Designing a Nanobody Against NapD

The target is the chaperone NapD from Thalassobaculum, possibly represented here by a single domain. The binding site lies mostly on its beta strands, where hydrophobic side chains are accompanied by a few polar and acidic ones.

Target sequence: MSAECHIASLLIQCRPTALEALAATIGAEPGVEVPITDPTGTLIAMLESPDQGTIADLAHRFTGLAGVLSCNLVFHGIDGEAGQPDPTALAGNGKAEGVDDERA

Starting nanobody: QVQLQESGGGLVQAGGSLRLSCKASGIISRILIMTWYRQAPGKERELVALIVITGFTNTVDSVKGRFTISRDNVQNTVYLEMNNLKPEDTAVYYCNAIDKPDFRQYWGQGTQVTVSS

Predicted complex (target, then binder):
């Protein structure tokens, strides 16, 4: 399968003065993007990897970066072609009658 | 691809309330995070609130207690309920969605909120 296996989202609180450097450092990791930042010291990192251990290692390392006050996993899912992962997609992101019924 | 349409903006007196809506349509089974941003004249766009596919929400401190993000599973819509509005809340409010493949971002066109004293 060419689809990624593990997807995770981390809510990271940081010192505002460290935000730009943290976004750059975290976003430079393979399989990691930082699509959401807030200048008061919040960012969201999105991680994808075929290996769950890599996700856990990255989350642990990010917690230890200078300026990070907290790092919380707010979503972890397994996504692939094997029978579609959990269908608990955001309710507003699909036709509820169709998406929630994907037997997913 | 995901298409987002905001609504519910307008002119309101200070202390008033508005409910913004963001309706997602198109191929939507993969939206991981939906977010409200705002941009006031002469200022940078700022995060207001977000809701994750798991139902987890986060609201920035400046509007915490006054603004609430929620979702409607039936209507495929995310809401921002804004109470006790202040002139400093005046801005264009944008809805954003992050799609699972490649974490692609989609943006609505924005809805104006104007709070007069």
């Amino acid at each position: 399968m060419s689809a990624e296996c593990h997807i995770a989202s981390l809510l990271i609180q940081c010192r505002p003065t460290a935000l730009e450097a943290l976004a750059a450092t975290i976003g430079a990791e393979p399989g990691v993007e930082v699509p959401i930042t807030d200048p008061t010291g919040t960012l969201i990192a999105m991680l994808e990897s075929p290996d769950q251990g890599t996700i856990a290692d990255l989350a642990h390392r990010f917690t230890g970066l200078a300026g990070v006050l907290s790092c919380n996993l707010v979503f972890h899912g397994i996504d692939g072609e094997a029978g579609q992962p959990d269908p608990t997609a955001l309710a507003g992101n699909g036709k509820a009658e169709g998406v929630d019924d994907e037997r997913a | 691809q995901v298409q987002l349409q905001e609504s519910g903006g307008g002119l309101v007196q200070a202390g008033g309330s508005l409910r913004l809506s963001c309706k997602a349509s198109g191929i939507i089974s993969r939206i991981l995070i939906m977010t409200w941003y705002r941009q006031a004249p002469g200022k940078e766009r700022e995060l207001v609130a977000l809701i994750v596919i798991t139902g987890f929400t986060n609201t920035v401190d400046s509007v915490k207690g006054r603004f609430t993000i929620s979702r409607d599973n039936v209507q495929n819509t995310v809401y921002l309920e804004m109470n006790n509005l202040k002139p400093e809340d005046t801005a264009v409010y944008y809805c954003n969605a992050i799609d699972k493949p490649d974490f692609r971002q989609y943006w609505g066109q924005g809805t104006q909120v104007t709070v007069s004293s």

All structures are computed, and each change in binding reflects how a prediction rates that variant's interface, not a measurement. Residues are numbered sequentially along each chain, without an antibody numbering scheme. Every edit is made in the nanobody, and each design is built on and compared with the running best, initially the starting sequence.

1. Gln105 in CDR3 only grazes target Pro35. What does p.Gln105Asn, which shortens the side chain by one carbon, do? Result: The edit is expected to reduce affinity greatly and is dropped. No reliable binding pose emerges, and the faint original contact does not explain so large a loss.

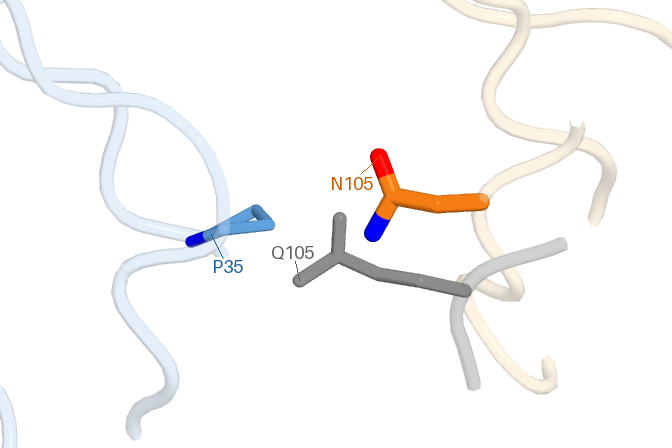
The p.Gln105Asn edit beside target Pro35, with the old side chain in gray, the new one in orange and the target in blue. Here and below, any dashes link polar atoms that lie close in one sampled model; the description keeps to bonds found in a majority of the models.

2. Leu32 in CDR1 rests against target Met46 and Phe75. How does p.Leu32Pro fare? Result: Proline is expected to reduce affinity, so leucine stays. The nanobody cannot be placed with confidence. Proline has less hydrophobic reach and restricts the backbone, either of which could spoil the fit against these nonpolar residues.

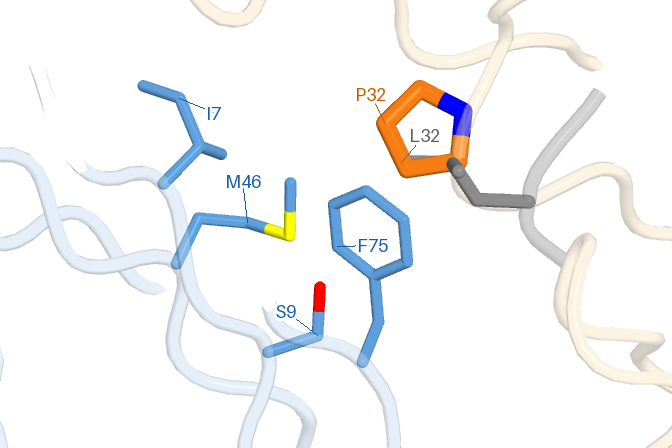
The p.Leu32Pro edit with target Ile7, Ser9, Met46 and Phe75.

3. Gly26 in CDR1 has no lasting contact with NapD, while Lys100 in CDR3 lies against target Asp79 and forms a salt bridge with it. What follows from p.Gly26Asp/p.Lys100Arg? Result: The pair is expected to enhance affinity, and this design becomes the running best. The pose shifts, leaving Arg100 against target Asp79 without a salt bridge and bringing nanobody Asp102 near the similarly charged target Glu48. These contacts do not explain the gain, and neither edit can be credited alone.

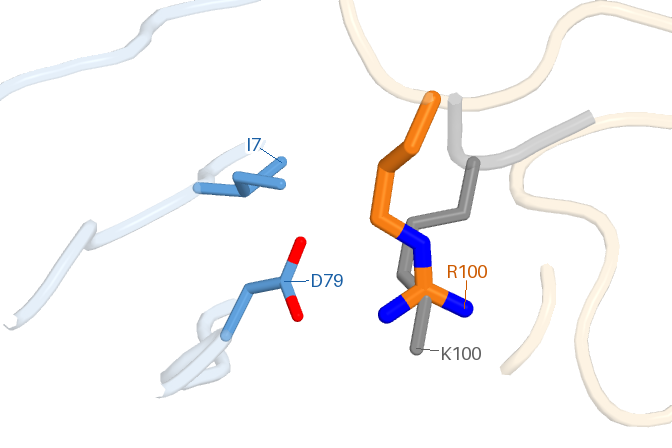
The p.Lys100Arg edit with target Ile7 and Asp79.

4. Thr35 in CDR1 brushes target Ile36, and Ile53 in CDR2 leans on target Phe75. What happens with p.Thr35Met/p.Ile53Phe? Result: Together the edits are expected to reduce affinity sharply, and neither is kept. The prediction settles on no dependable pose. Both side chains grow, so crowding is plausible, but either edit could be responsible.

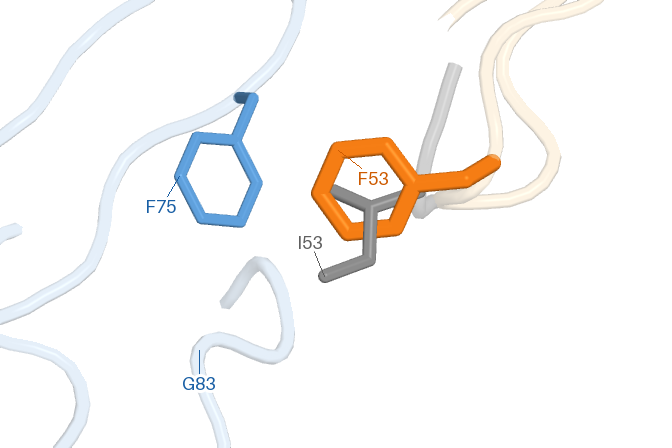
The p.Ile53Phe edit with target Phe75 and Gly83.

5. Phe56 in CDR2 covers target Leu11 and Val74. What is the effect of p.Phe56Ser? Result: Serine is expected to reduce affinity, and the running best stands. The pose shifts and Ser56 makes no stable contact. A small polar side chain probably cannot bury these aliphatic residues as the ring does.

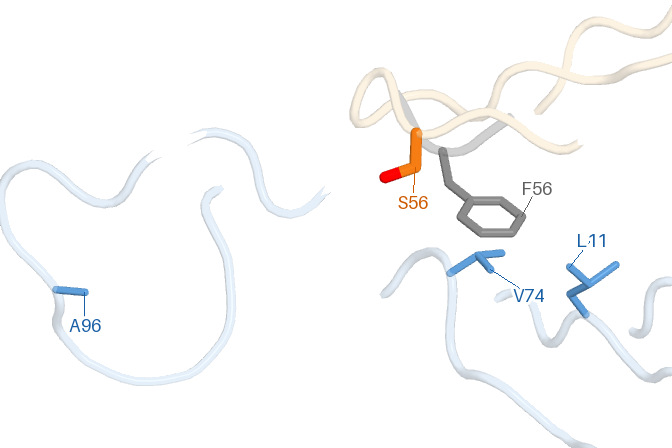
The p.Phe56Ser edit with target Leu11, Val74 and Ala96.

6. Asn58 in CDR2 lightly touches target Thr42. How does p.Asn58Gln compare? Result: Predicted affinity is about the same, and the edit is not carried forward. In a shifted pose, the longer Gln58 reaches target Leu11. A polar amide against a hydrophobic side chain may add little.

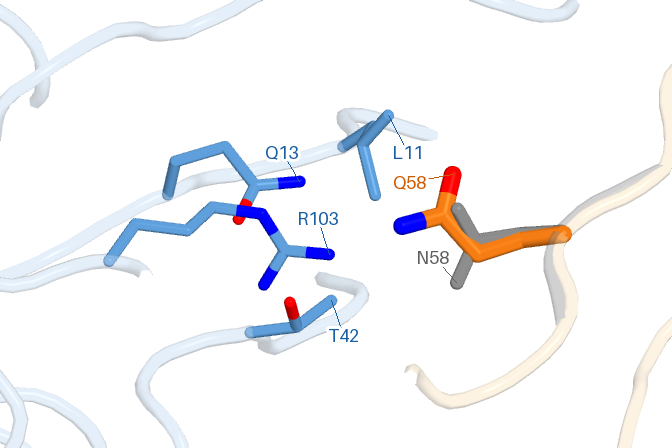
The p.Asn58Gln edit with target Leu11, Gln13 and Thr42, the old nanobody overlaid on the new pose.

7. Thr54 in CDR2 hydrogen-bonds to the backbone of target Val74 and sits against target Phe75. What does p.Thr54Ser bring? Result: This edit is expected to enhance affinity, and it joins Asp26 and Arg100 in the running best. Ser54 keeps both interactions, while the pose adjusts and nanobody Val52 moves from target Val74 to Phe75. Losing the methyl group while retaining the hydroxyl may let the loop settle more comfortably against the strand.

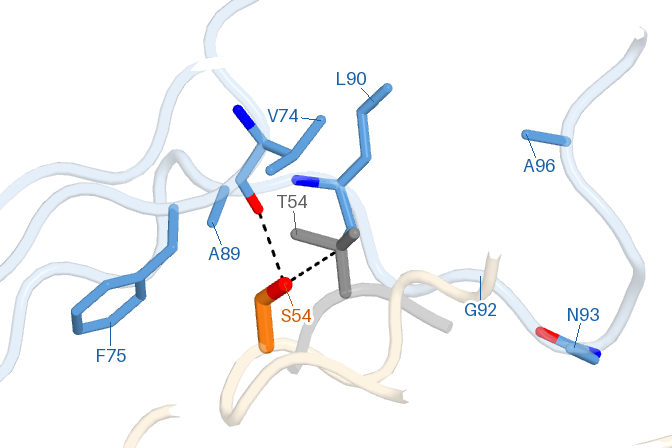
The p.Thr54Ser edit with target residues including Val74, Phe75 and Leu90.

8. Ser54 now holds that hydrogen bond to target Val74 and the contact with target Phe75. What comes of p.Ser54Gly? Result: Serine is retained, because glycine is expected to reduce affinity. The pose shifts, the hydrogen bond disappears, and Gly54 merely skims target Phe75 and Glu102. Comparing threonine, serine and glycine suggests that a smaller residue helps here only while the hydroxyl remains.

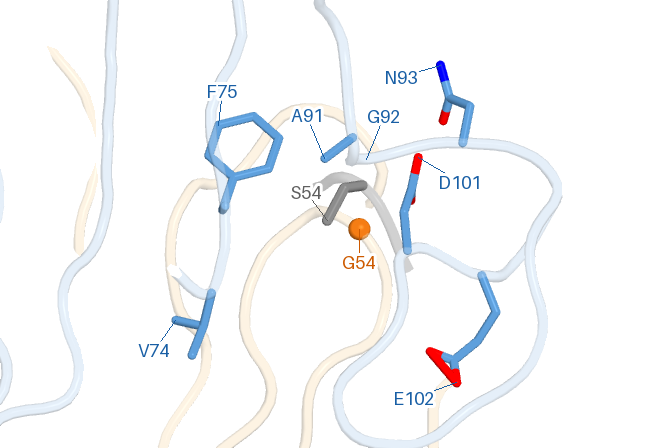
The p.Ser54Gly edit with target residues including Val74, Phe75 and Glu102.

9. In the running best, Asn58 has only glancing contact with target Leu11, Gln13 and Thr42. What does p.Asn58Thr do? Result: Affinity is expected to stay essentially unchanged, and asparagine remains. The pose shifts and Thr58 has no consistent partner, suggesting that those light contacts contribute little.

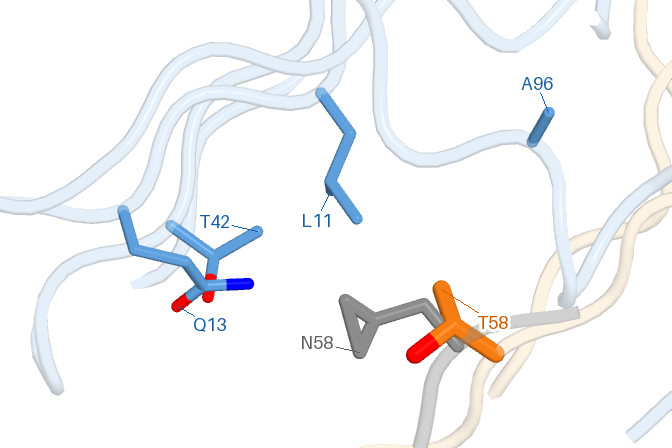
The p.Asn58Thr edit with target Leu11, Gln13, Thr42 and Ala96.

10. Phe56 still lies over target Leu11 and Val74. How does the larger ring of p.Phe56Trp fare? Result: Tryptophan is expected to reduce affinity and is set aside. It touches the same target residues in a shifted pose, so the contacts alone do not explain the loss. The bulkier indole may fit this patch less neatly than a phenyl ring.

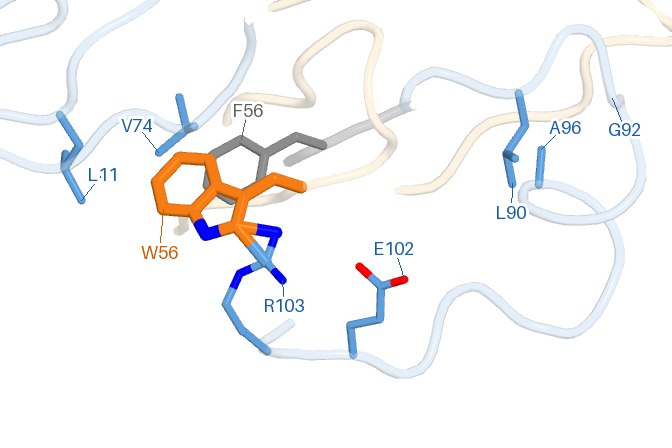
The p.Phe56Trp edit with target residues including Leu11, Val74 and Leu90.

11. With Phe56 against target Leu11 and Val74, what does p.Phe56Ser do now that the nanobody carries Ser54? Result: This time the edit is expected to reduce affinity greatly, and phenylalanine stays. Ser56 scarcely reaches target Val74, and as the pose shifts, nanobody Val52 loses target Phe75. The ring may therefore help position neighboring CDR2 residues as well as supplying its own contacts.

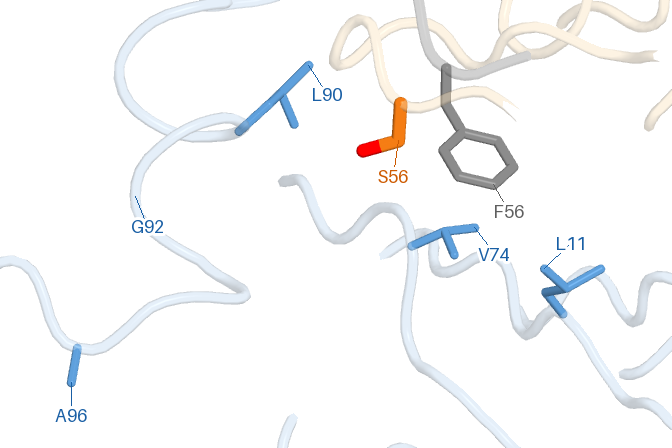
The p.Phe56Ser edit with target residues including Leu11, Val74 and Leu90.

12. Ile53 contacts target Phe75, while Phe103 in CDR3 nestles among target Ile7, Glu33, Met46, Leu47 and Glu48. What is the outcome of p.Ile53Leu/p.Phe103Arg? Result: A large reduction in affinity is expected, so both edits are discarded. Leu53 still meets target Phe75. Arg103 forms a salt bridge with target Glu48 but keeps close packing only with target Met46. In the shifted pose, nanobody Ile98 gains target Met46 as nanobody Ile33 loses it, and nanobody Leu32 and Arg100 both lose target Ile7. The salt bridge probably cannot replace the ring's broad packing, although the two edits are not tested separately.

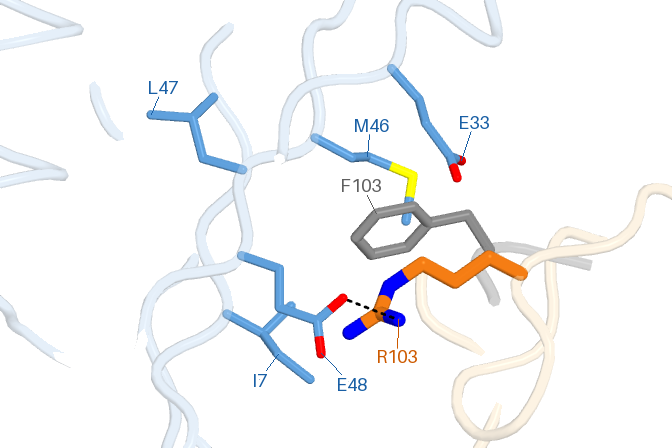
The p.Phe103Arg edit with target Ile7, Glu33, Met46, Leu47 and Glu48.

13. Leu50 in CDR2 presses against target Ile36 and Ile44. What happens with p.Leu50Tyr? Result: Tyrosine is expected to reduce affinity severely and is not adopted. No trustworthy pose is available to inspect. A larger, rigid ring with a polar tip may be hard to accommodate against these isoleucines.

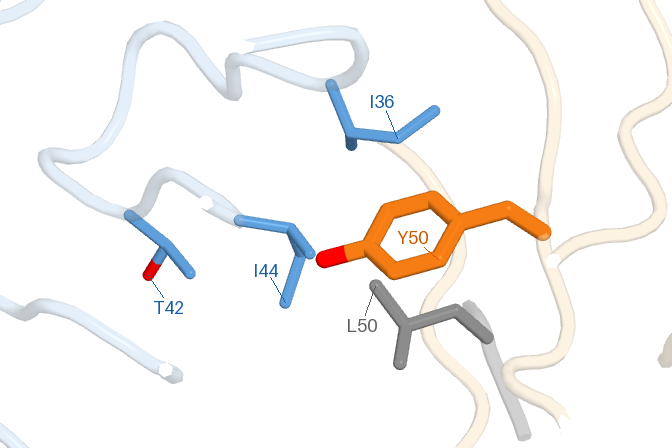
The p.Leu50Tyr edit with target Ile36, Thr42 and Ile44.

14. Gly55 in CDR2 makes no persistent contact with NapD. What does p.Gly55Tyr do? Result: Glycine stays, as the edit is expected to reduce affinity greatly. Tyr55 finds no stable partner either, while the pose shifts and nanobody Phe103 loses target Glu48. The effect seems indirect: the loop may need glycine's backbone freedom or small size.

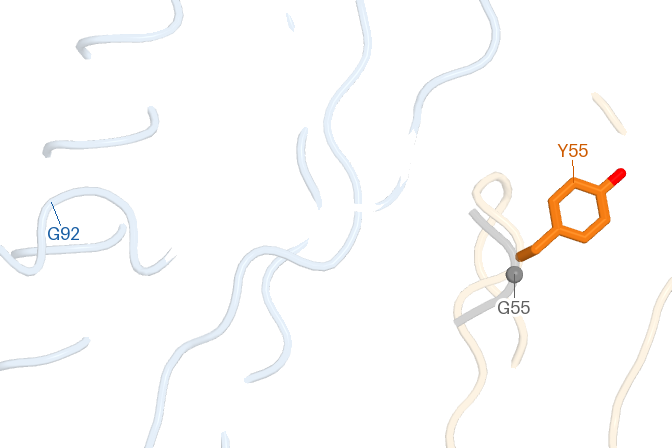
The p.Gly55Tyr edit with target Gly92.

15. Thr57 in CDR2 has no regular partner on NapD. How does p.Thr57Val compare? Result: No appreciable change in affinity is expected, and threonine is kept. Val57 also makes no lasting contact. The two side chains are similar in shape, and trading a hydroxyl for a methyl apparently matters little here.

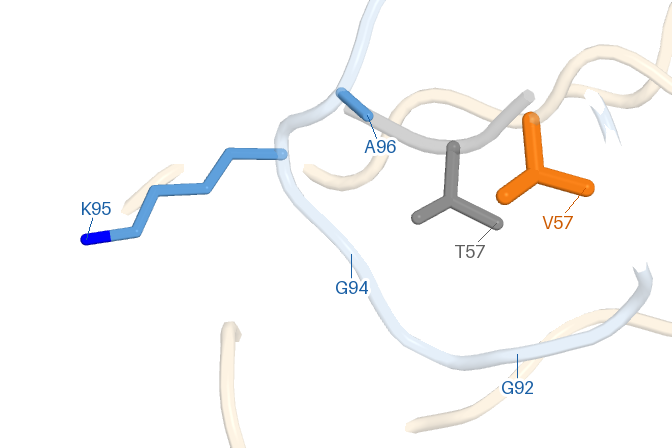
The p.Thr57Val edit with target Gly92, Gly94, Lys95 and Ala96.

16. Asn58 brushes target Leu11, Gln13 and Thr42, while Arg100 in the running best lies against target Ile7 and forms a salt bridge with target Asp79. What follows from p.Asn58Arg/p.Arg100Leu? Result: The combination is expected to reduce affinity sharply and is dropped. The nanobody takes a different pose, with Arg58 against target Ile7 and Glu48 and salt-bridged to target Glu33 and Glu48. Leu100 has no stable contact. Moving the positive charge from CDR3 to CDR2 may encourage a less favorable orientation, but the share of each edit is unknown.

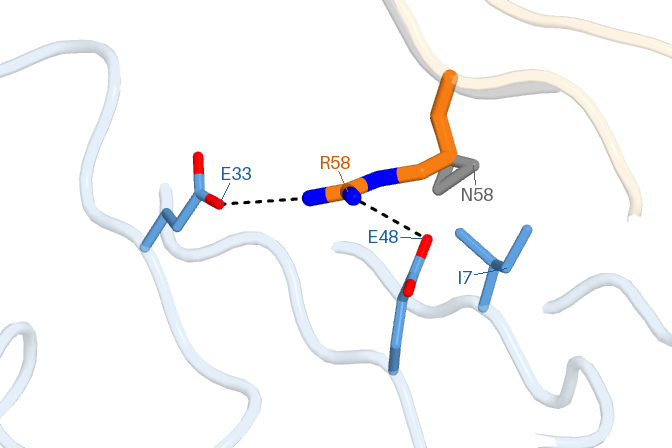
The p.Asn58Arg edit with target Ile7, Glu33 and Glu48, the old nanobody overlaid on the new pose.

The best overall is design 7, carrying p.Gly26Asp/p.Thr54Ser/p.Lys100Arg. Together these edits are expected to enhance affinity greatly over the start, and the interface is predicted with confidence.

Final nanobody: QVQLQESGGGLVQAGGSLRLSCKASDIISRILIMTWYRQAPGKERELVALIVISGFTNTVDSVKGRFTISRDNVQNTVYLEMNNLKPEDTAVYYCNAIDRPDFRQYWGQGTQVTVSS

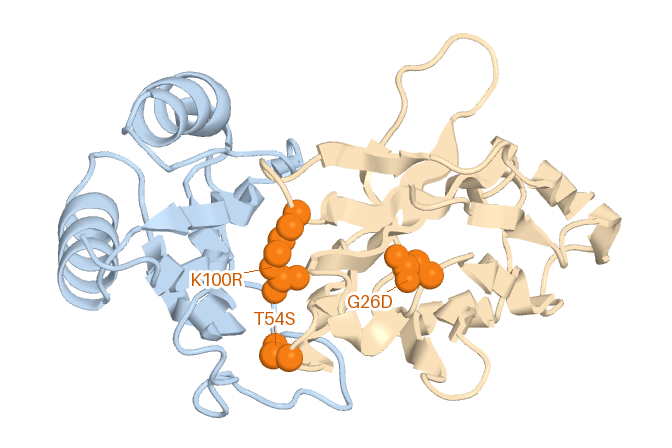
The whole final complex, with NapD in pale blue, the nanobody in pale orange and the side chains that differ from the start as orange spheres.

Against NapD, the predictions favor closely fitted hydrophobic side chains across the strands. In the final model, nanobody Leu32, Ile33, Leu47, Leu50 and Ile98 cover the surface formed by target Ile7, Pro35, Ile36, Ile44 and Met46, while nanobody Val52 and Ile53 meet target Phe75. At nanobody position 56, phenylalanine is preferred to serine or tryptophan against target Leu11 and Val74. At 54, the preference is for serine, small yet able to hydrogen-bond to the backbone of target Val74. On the evidence of paired edits only, the predictions also favor an aromatic ring at 103 and a positive charge at 100 near target Asp79, with Arg100 accompanied by Asp26.

Nanobody positions 57 and 58 tolerate conservative edits without predicted gain. The predictions argue against proline at 32, tyrosine at 50, and enlarging 35 and 53 together. They also favor keeping Gly55 and Gln105, since a residue that hardly meets the target is not necessarily free to change.